Design review of a helical minibinder against bacterial ferritin

The starting design was a 63-residue minibinder with two helices, and it had no well-defined seat on its target, a bacterial form of the iron-storage protein ferritin. The structures and outcomes described here are computed predictions, plausible but untested by experiment.

Target sequence: MFAKKMETALVHQIYEEMYSFYLYLAMAEYGTSEGMPGLRHWMQNQAMEELSHAIKFMNYIAEKGGKAELKALQAPPKSWKSAKNVFEEVLKHEQHITSCINNLVDVAISVKDHATVNFLNWFVAEQVEEEAAAQAVIDMVKLTGSAPGGMFMVDRELAARPAALNPLNPTPAA

Starting binder sequence: GRRRRLSAAERAELQEQQAESLAEFIQELLDMQENGASFDEIFQFMQAFLEEMQEMEDEAEEQ

The predicted pose of the binder on its target:
């Protein structure tokens, strides 16, 4: 069983992760509309990962006897200024999620919820990788400058992202 | 032309419908995984969900 403020904060994080999923799906559609199949692929995989994050929170809350609630998601932006701007917004968003995760850890510590601190450590490490991945793409775009074909090469690199094989990791209960 | 701003009550009703659709989407996705759906099938379902949510918003604004 959770302290009330711990449960409330974890339930809110479901919303944050589901919005991330929604945002990255919208960015995948931007990739389609701009003729960037690599950007679409990258974002599709990211959206799948964010959905898996939301499900991990829902499963943990249920395992601890809490009640996970789903709320309507705000509509994501419909367009971006450029592919570079898309990844700048990804980094900004992931920095927001990092701040949310850090706050969850602080709440868990304040109520001495050691099980939740342990659960959250996975997300703390994940956010380091999420921010680094976004920054790496931004740096790649900067490296191309205004070179002809530069964004085509960036898109080829984005297409090389390994597809998530089992992103939701469902192991049936015995 | 026909689009309009939603009232607070109309926005609340749309948000309730969207939350219900989201709950159904999550449950169906979990069922698909349990039944061995492929990555491509799951991904196509996720994209269809985004389109559904956009259509719900668009239809509400057209009324």
């Amino acid at each position: 069983m959770f302290a009330k403020k711990m449960e409330t904060a974890l339930v809110h994080q479901i919303y944050e992760e589901m919005y991330s999923f929604y945002l990255y799906l919208a960015m995948a559609e931007y990739g389609t509309s701009e003729g960037m199949p690599g950007l679409r692929h990258w974002m599709q995989n990211q959206a799948m990962e964010e959905l898996s994050h939301a499900i991990k929170f829902m499963n943990y809350i249920a395992e601890k006897g809490g009640k996970a609630e789903l709320k309507a998601l705000q509509a994501p932006p419909k367009s971006w200024k450029s592919a570079k701007n898309v990844f700048e917004e990804v980094l900004k968003h992931e920095q927001h999620i990092t701040s949310c995760i850090n706050n969850l850890v602080d709440v868990a510590i304040s109520v001495k919820d050691h099980a939740t601190v342990n659960f959250l450590n996975w997300f703390v490490a994940e956010q380091v990788e999420e921010e680094a991945a976004a920054q790496a793409v931004i740096d790649m775009v900067k490296l191309t400058g205004s070179a002809p074909g530069g964004m085509f090469m960036v898109d080829r690199e984005l297409a090389a992202r390994p597809a998530a094989l089992n992103p939701l990791n469902p192991t049936p209960a015995a | 032309g026909r689009r309009r701003r939603l009232s607070a009550a109309e926005r609340a009703e749309l948000q309730e419908q969207q939350a219900e659709s989201l709950a159904e989407f999550i449950q169906e996705l979990l069922d698909m995984q349990e039944n061995g759906a492929s990555f491509d099938e799951i991904f196509q379902f996720m994209q269809a969900f985004l389109e559904e949510m956009q259509e719900m918003e668009d239809e509400a604004e057209e009324q």

Each mutant was made from the best design up to that point, called the template, and was compared with it. All edits were to the binder.

Q15N/A23S, both in the first helix, was predicted to be deleterious. The edits shortened an amide side chain and added a hydroxyl to an alanine. Asparagine and serine favor helices less than the residues they replaced, which may have been a cost. Neither the template nor the mutant could be placed reliably on ferritin, so there were no contacts to explain the result.

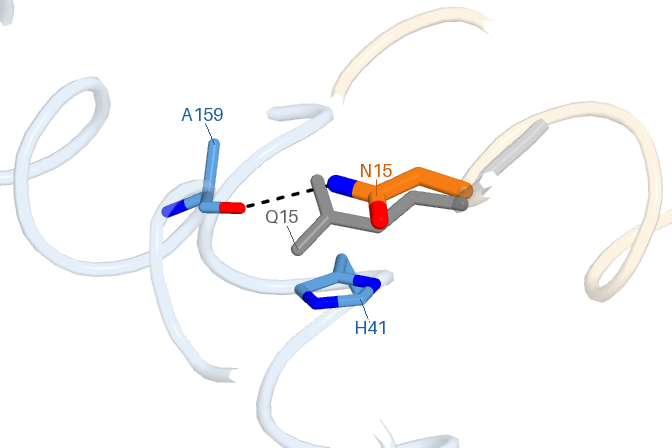
Q15N near target H41 and A159, with the earlier binder overlaid on the mutant's pose, the old side chain in gray, the new one in orange and target residues in blue. Only one of the repeated predictions is pictured each time, with dashes for its possible hydrogen bonds; the discussion ignores those that don't recur across predictions.

The mutant F25N/F39Y ranked lower than the template. It exchanged an aromatic ring in the first helix for a small amide and added a hydroxyl to a ring in the second. Losing nonpolar surface at binder position 25 could have hurt, but the placement remained uncertain and the two edits could not be separated.

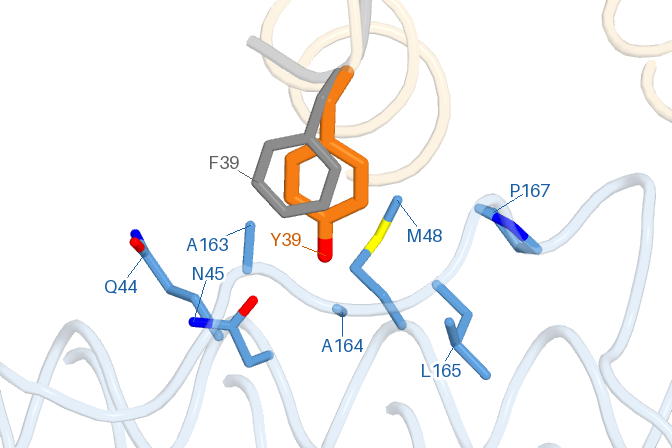
F39Y among target Q44, N45, M48 and the loop residues A163, A164, L165 and P167.

With F39Y/F43N, predicted affinity decreased. Both edits made the second helix more polar, and the one at position 43 removed a ring altogether. Again no dependable binding mode emerged. F39Y had now appeared in two lower-ranking mutants, but each time alongside a phenylalanine-to-asparagine edit that might have been responsible.

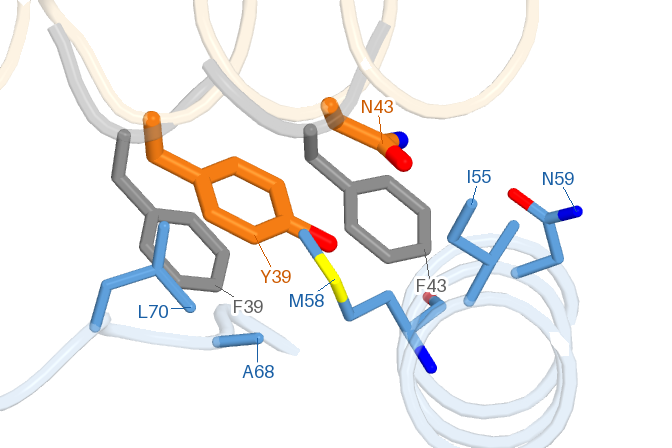
F39Y and F43N with target I55, M58, N59, A68 and L70, the earlier binder overlaid on the mutant's pose.

Q15L/F39I/Q47V was predicted to be deleterious. It replaced a glutamine in each helix with a nonpolar residue and traded the ring at binder position 39 for a branched chain. Isoleucine and valine branch close to the backbone, which can be awkward in a helix. The added hydrophobicity did not settle the binder onto a site, and the cause of the decline remained unclear.

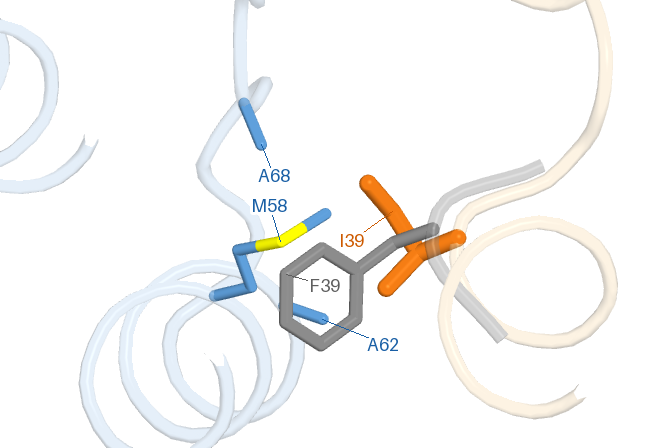
F39I beside target M58, A62 and A68, with the earlier binder overlaid on the mutant's pose.

I42L/Q54D, both in the second helix, was predicted to be beneficial, and this mutant became the template. The binder now adopted a credible pose, in which its L42 rested against target M48 and its D54 grazed target Y22. Leucine suits a helix better than isoleucine and may have fitted the methionine more easily, although the credit could not be divided between the edits.

The pose also showed what the unedited residues did. In the binder's second helix, F43, M46 and L50 lay along a largely nonpolar helical surface of the target that included F21, Y22 and L25. In the first helix, binder L22 met target M18, L70 and L73, while binder L29 and L30 reached target loop residue L168.

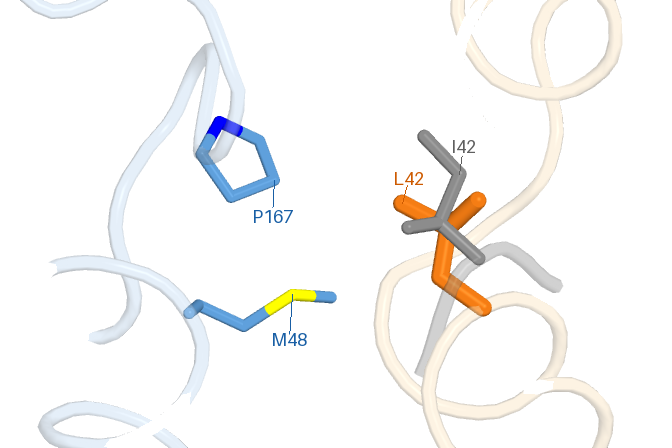
I42L with target M48 and P167.

For A19F/F43L, predicted affinity decreased sharply. In the template, A19 of the first helix had sat against target K71, and F43 of the second had covered target L25, A28 and Q44. The mutant could no longer be positioned with confidence. A bulky ring may have crowded the K71 loop, or leucine may have been a poor substitute for the flat face of phenylalanine, or both.

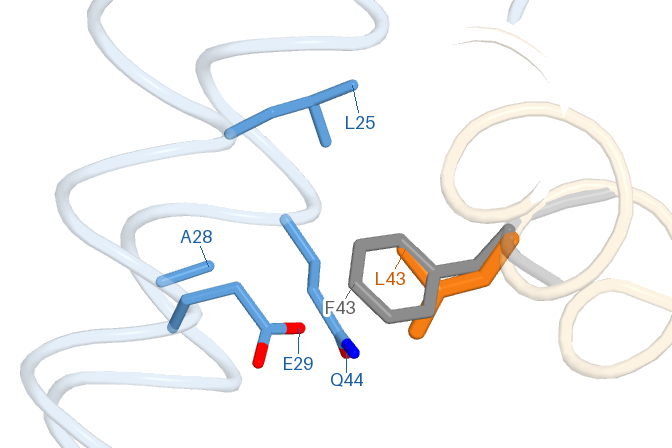
F43L with target L25, A28, E29 and Q44, the mutant overlaid on the template's pose.

F43M/M46Q ranked lower and lost the defined pose. Binder M46, one turn along the second helix from F43, had been nestled among target F21, L25 and M48. Glutamine is similar in length, but would bring a polar amide into those greasy surroundings, while methionine at position 43 would replace a rigid ring with a flexible chain. Either change could have loosened the hold around target L25.

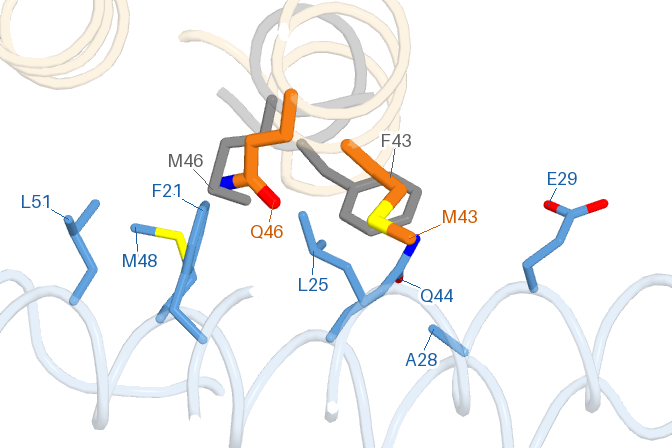
M46Q and F43M with target F21, L25, A28, E29, Q44, M48 and L51.

The triple mutant L42Y/F43N/Q47H was predicted to be strongly deleterious, and its placement became unreliable. All three sites had been in contact: binder L42 with target M48, F43 with the patch around target L25, and Q47 with target E29. Tyrosine may have been too large at the first site and asparagine too small and polar at the second. No single edit could be blamed, but every mutant so far that removed the ring at position 43 had ranked lower.

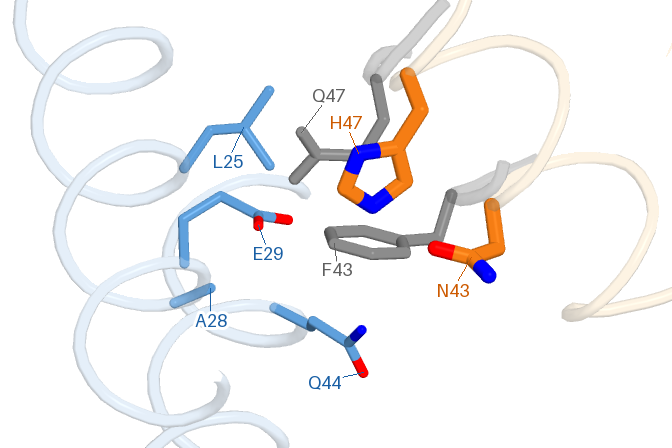
F43N and Q47H near target L25, A28, E29 and Q44, the mutant overlaid on the template's pose.

L29F/M46S ranked far below the template. Binder L29 had leaned on target L168, and binder M46 on target F21, L25 and M48, but the mutant had no trustworthy pose. The phenylalanine may have been too bulky beside the loop, and serine would have offered a hydroxyl to a nonpolar surface. The pairing left open which mattered more.

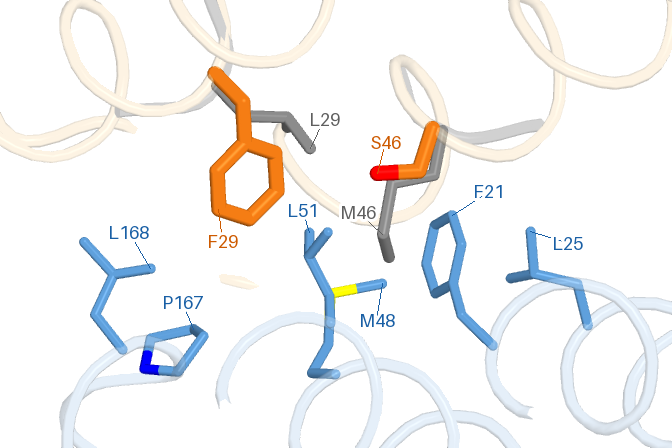
M46S and L29F with target F21, L25, M48, L51, P167 and L168.

Predicted affinity also decreased steeply with A23S/L29F/L30P, all in the first helix. Binder A23 had only brushed target L70, whereas both leucines had touched target L168. Proline lacks the backbone amide hydrogen that a helix needs, so L30P was a likely contributor to the loss of a clear pose. L29F was also suspect, having featured in the preceding steep decline, though it was never tried alone.

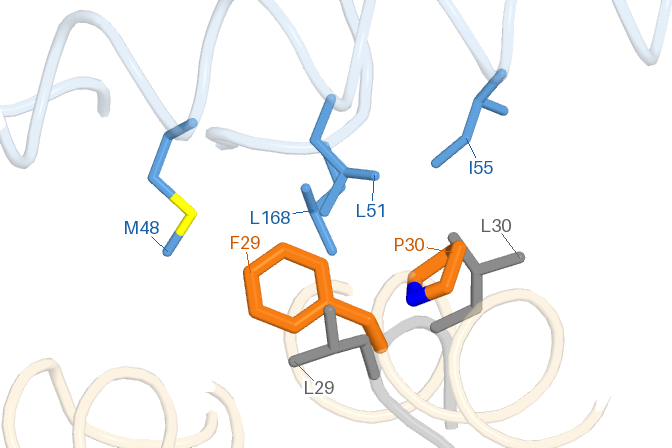
L29F and L30P with target M48, L51, I55 and L168, the mutant overlaid on the template's pose.

E24D/M46A was predicted to be neutral, and the template was kept. Neither acid at position 24, in the first helix, made a lasting contact with ferritin. Binder A46 still touched target F21 and L25 but no longer reached M48. Elsewhere, binder L42 shifted from target M48 to P167, and binder Q33 picked up target N166. Position 46 could evidently do without a long side chain. If it had contributed to the declines with glutamine and serine, polarity was a likelier reason than size.

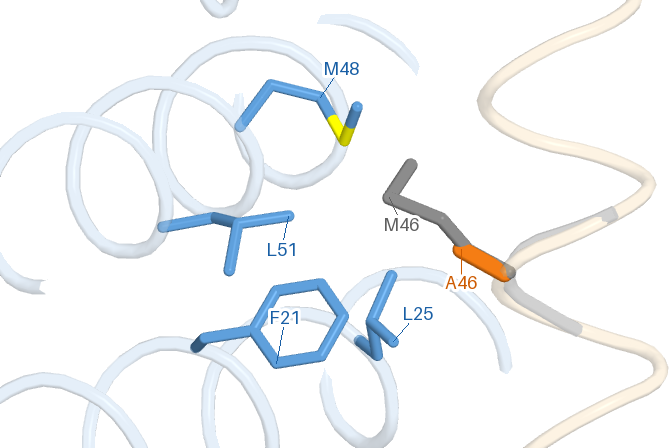
M46A with target F21, L25, M48 and L51.

F43Y/L50M, both in the second helix, brought a large increase in predicted affinity and was carried forward as the new template. Binder Y43 kept the ring against target L25 and Q44, gave up the contact with A28, and formed a hydrogen bond to target E29. Binder M50 retained the leucine's contacts with target Y22 and L25 and extended to A26. In addition, binder F49 met target Y22 and binder D54 formed a salt bridge with target K78, while binder L42 lost touch with target M48.

Tyrosine plausibly suited a spot where nonpolar surface bordered an acid, and flexible methionine may have followed the target helix more closely than leucine. The gain belonged to the pair, since neither edit was made separately.

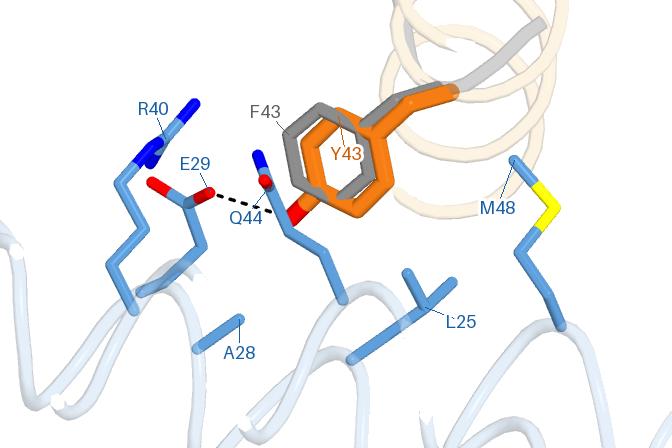
F43Y with target L25, A28, E29, R40, Q44 and M48.

L22Q/M53Q/E57N was predicted to be highly deleterious. Binder L22, in the first helix, had been tucked against target M18, L70 and L73. In the second helix, M53 had lain against target Y22 and E57 had no consistent partner. The mutant turned two nonpolar contact residues into amides at once, which may explain why it no longer held a definite position.

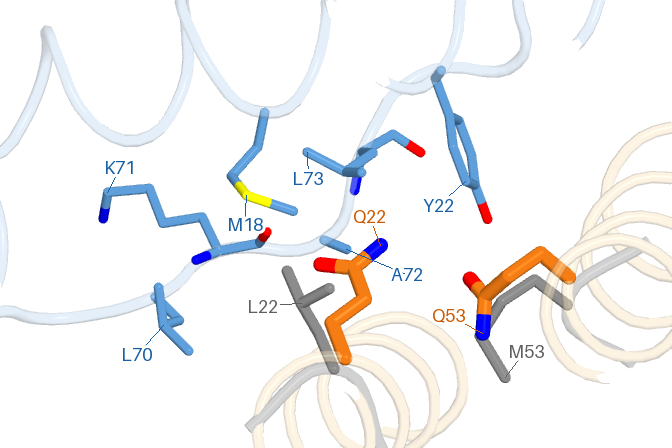
L22Q and M53Q with target M18, Y22, L70, K71, A72 and L73, the mutant overlaid on the template's pose.

The related mutant L22Q/Q47R/E57N ranked higher and replaced the template. Binder Q22 stayed against target M18 and L73, lost L70, and made a hydrogen bond to the backbone of target K71. Binder R47 added a salt bridge to the contact that glutamine had made with target E29. Binder N57 hydrogen-bonded to target Y22 and the backbone of target L73, and also touched A75. Among unedited binder residues, Q18 bonded to the target L73 backbone, F25 reached target L51 and M53 reached target L73, while F49 left target Y22.

Loops often expose backbone groups that amide side chains can pair with, and that appeared to happen here. Because L22Q and E57N were common to this mutant and the previous one, the contrast came from keeping M53, adding R47, or both. The methionine may have provided the nonpolar support that those hydrogen bonds needed.

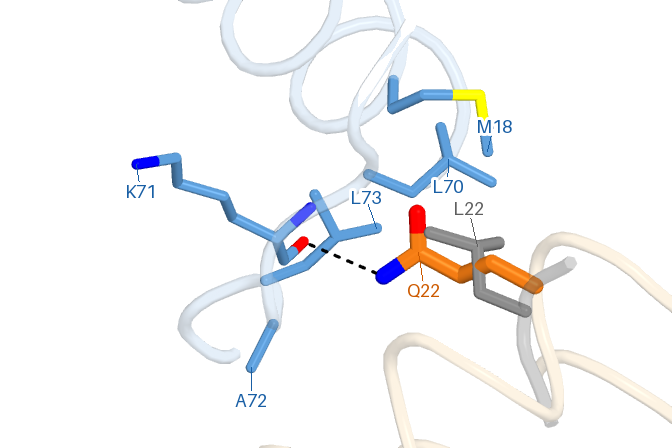
L22Q with target M18, L70, K71, A72 and L73.

Q15K/M46A left predicted affinity essentially unchanged and was not adopted. Binder K15, in the first helix, lay against target A72 just as the glutamine had. Binder A46 kept only target F21, giving up L25, A47 and M48. The hydrogen bond from binder Y43 to target E29 disappeared, and one from binder Q33 to target N169 appeared. These changes may have offset each other, but alanine had again been tolerated at position 46, and the Y43 bond did not seem indispensable.

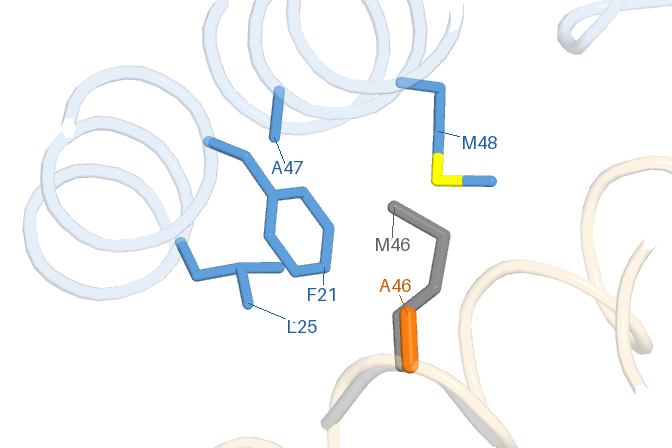
M46A with target F21, L25, A47 and M48.

Q15K/E51A was likewise predicted to be neutral, so the template stood. Binder K15 again preserved the contact with target A72, probably through the aliphatic stem that lysine and glutamine share. Position 51, in the second helix, had no persistent contact as either glutamate or alanine, consistent with the lack of effect.

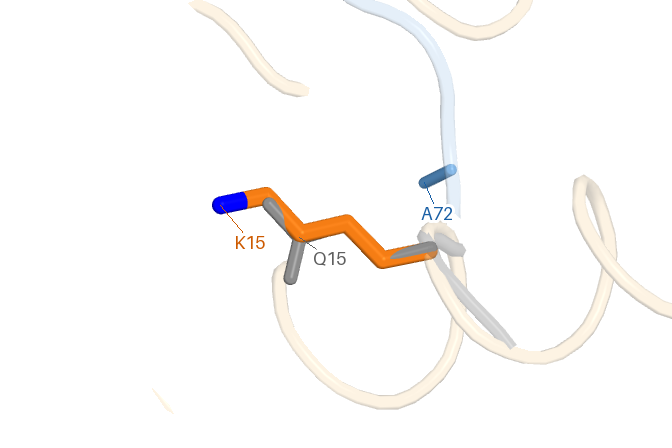
Q15K beside target A72.

The best design overall was the template established by L22Q/Q47R/E57N, which also carried I42L/Q54D and F43Y/L50M. It ranked far above the starting design and had a confidently predicted interface.

Final binder sequence: GRRRRLSAAERAELQEQQAESQAEFIQELLDMQENGASFDELYQFMRAFMEEMDEMNDEAEEQ

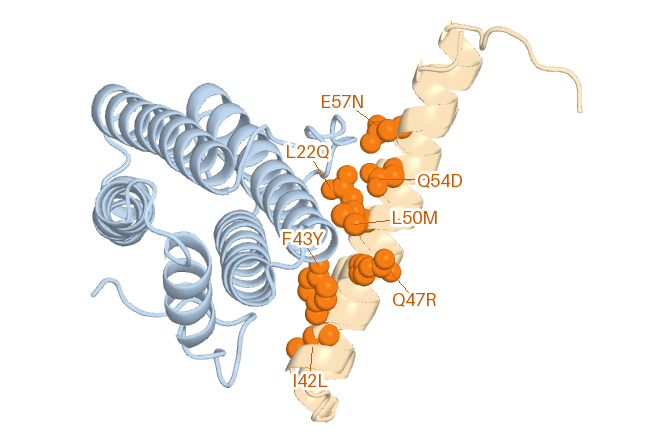
The whole final complex, with ferritin in pale blue, the binder in pale orange and the side chains that differ from the start as orange spheres.

The predictions favored a binder that covered the nonpolar helical surface around target F21, Y22, L25 and M48. The second helix did this with an aromatic ring at position 43, best as tyrosine alongside M50, and with nonpolar residues at 46 and 53. Position 46 accepted either methionine or alanine. Binder F39 lay against target Q44, N45, M48 and A163, with binder L42 against target P167. From the first helix, F25 covered target F21 and L51, I26 covered target M18, I55, M58 and L70, and L29 and L30 met target L168 and I55, respectively. Several of these roles rested on the modelled contacts rather than on isolated edits.

Around that core, the predictions favored polar side chains with specific partners: binder R47 and Y43 for target E29, binder D54 and N57 for target Y22, and the amides of binder Q18, Q22 and N57 for the target backbone at K71 and L73. Binder positions 15, 24 and 51 tolerated lysine, aspartate and alanine, respectively, without a predicted gain. The changes to avoid, all judged from combined edits, were loss of the ring at binder position 43, polar residues at 25, 46 or 53, replacement of F39, bulky aromatics at 19, 29 or 42, and proline within the first helix.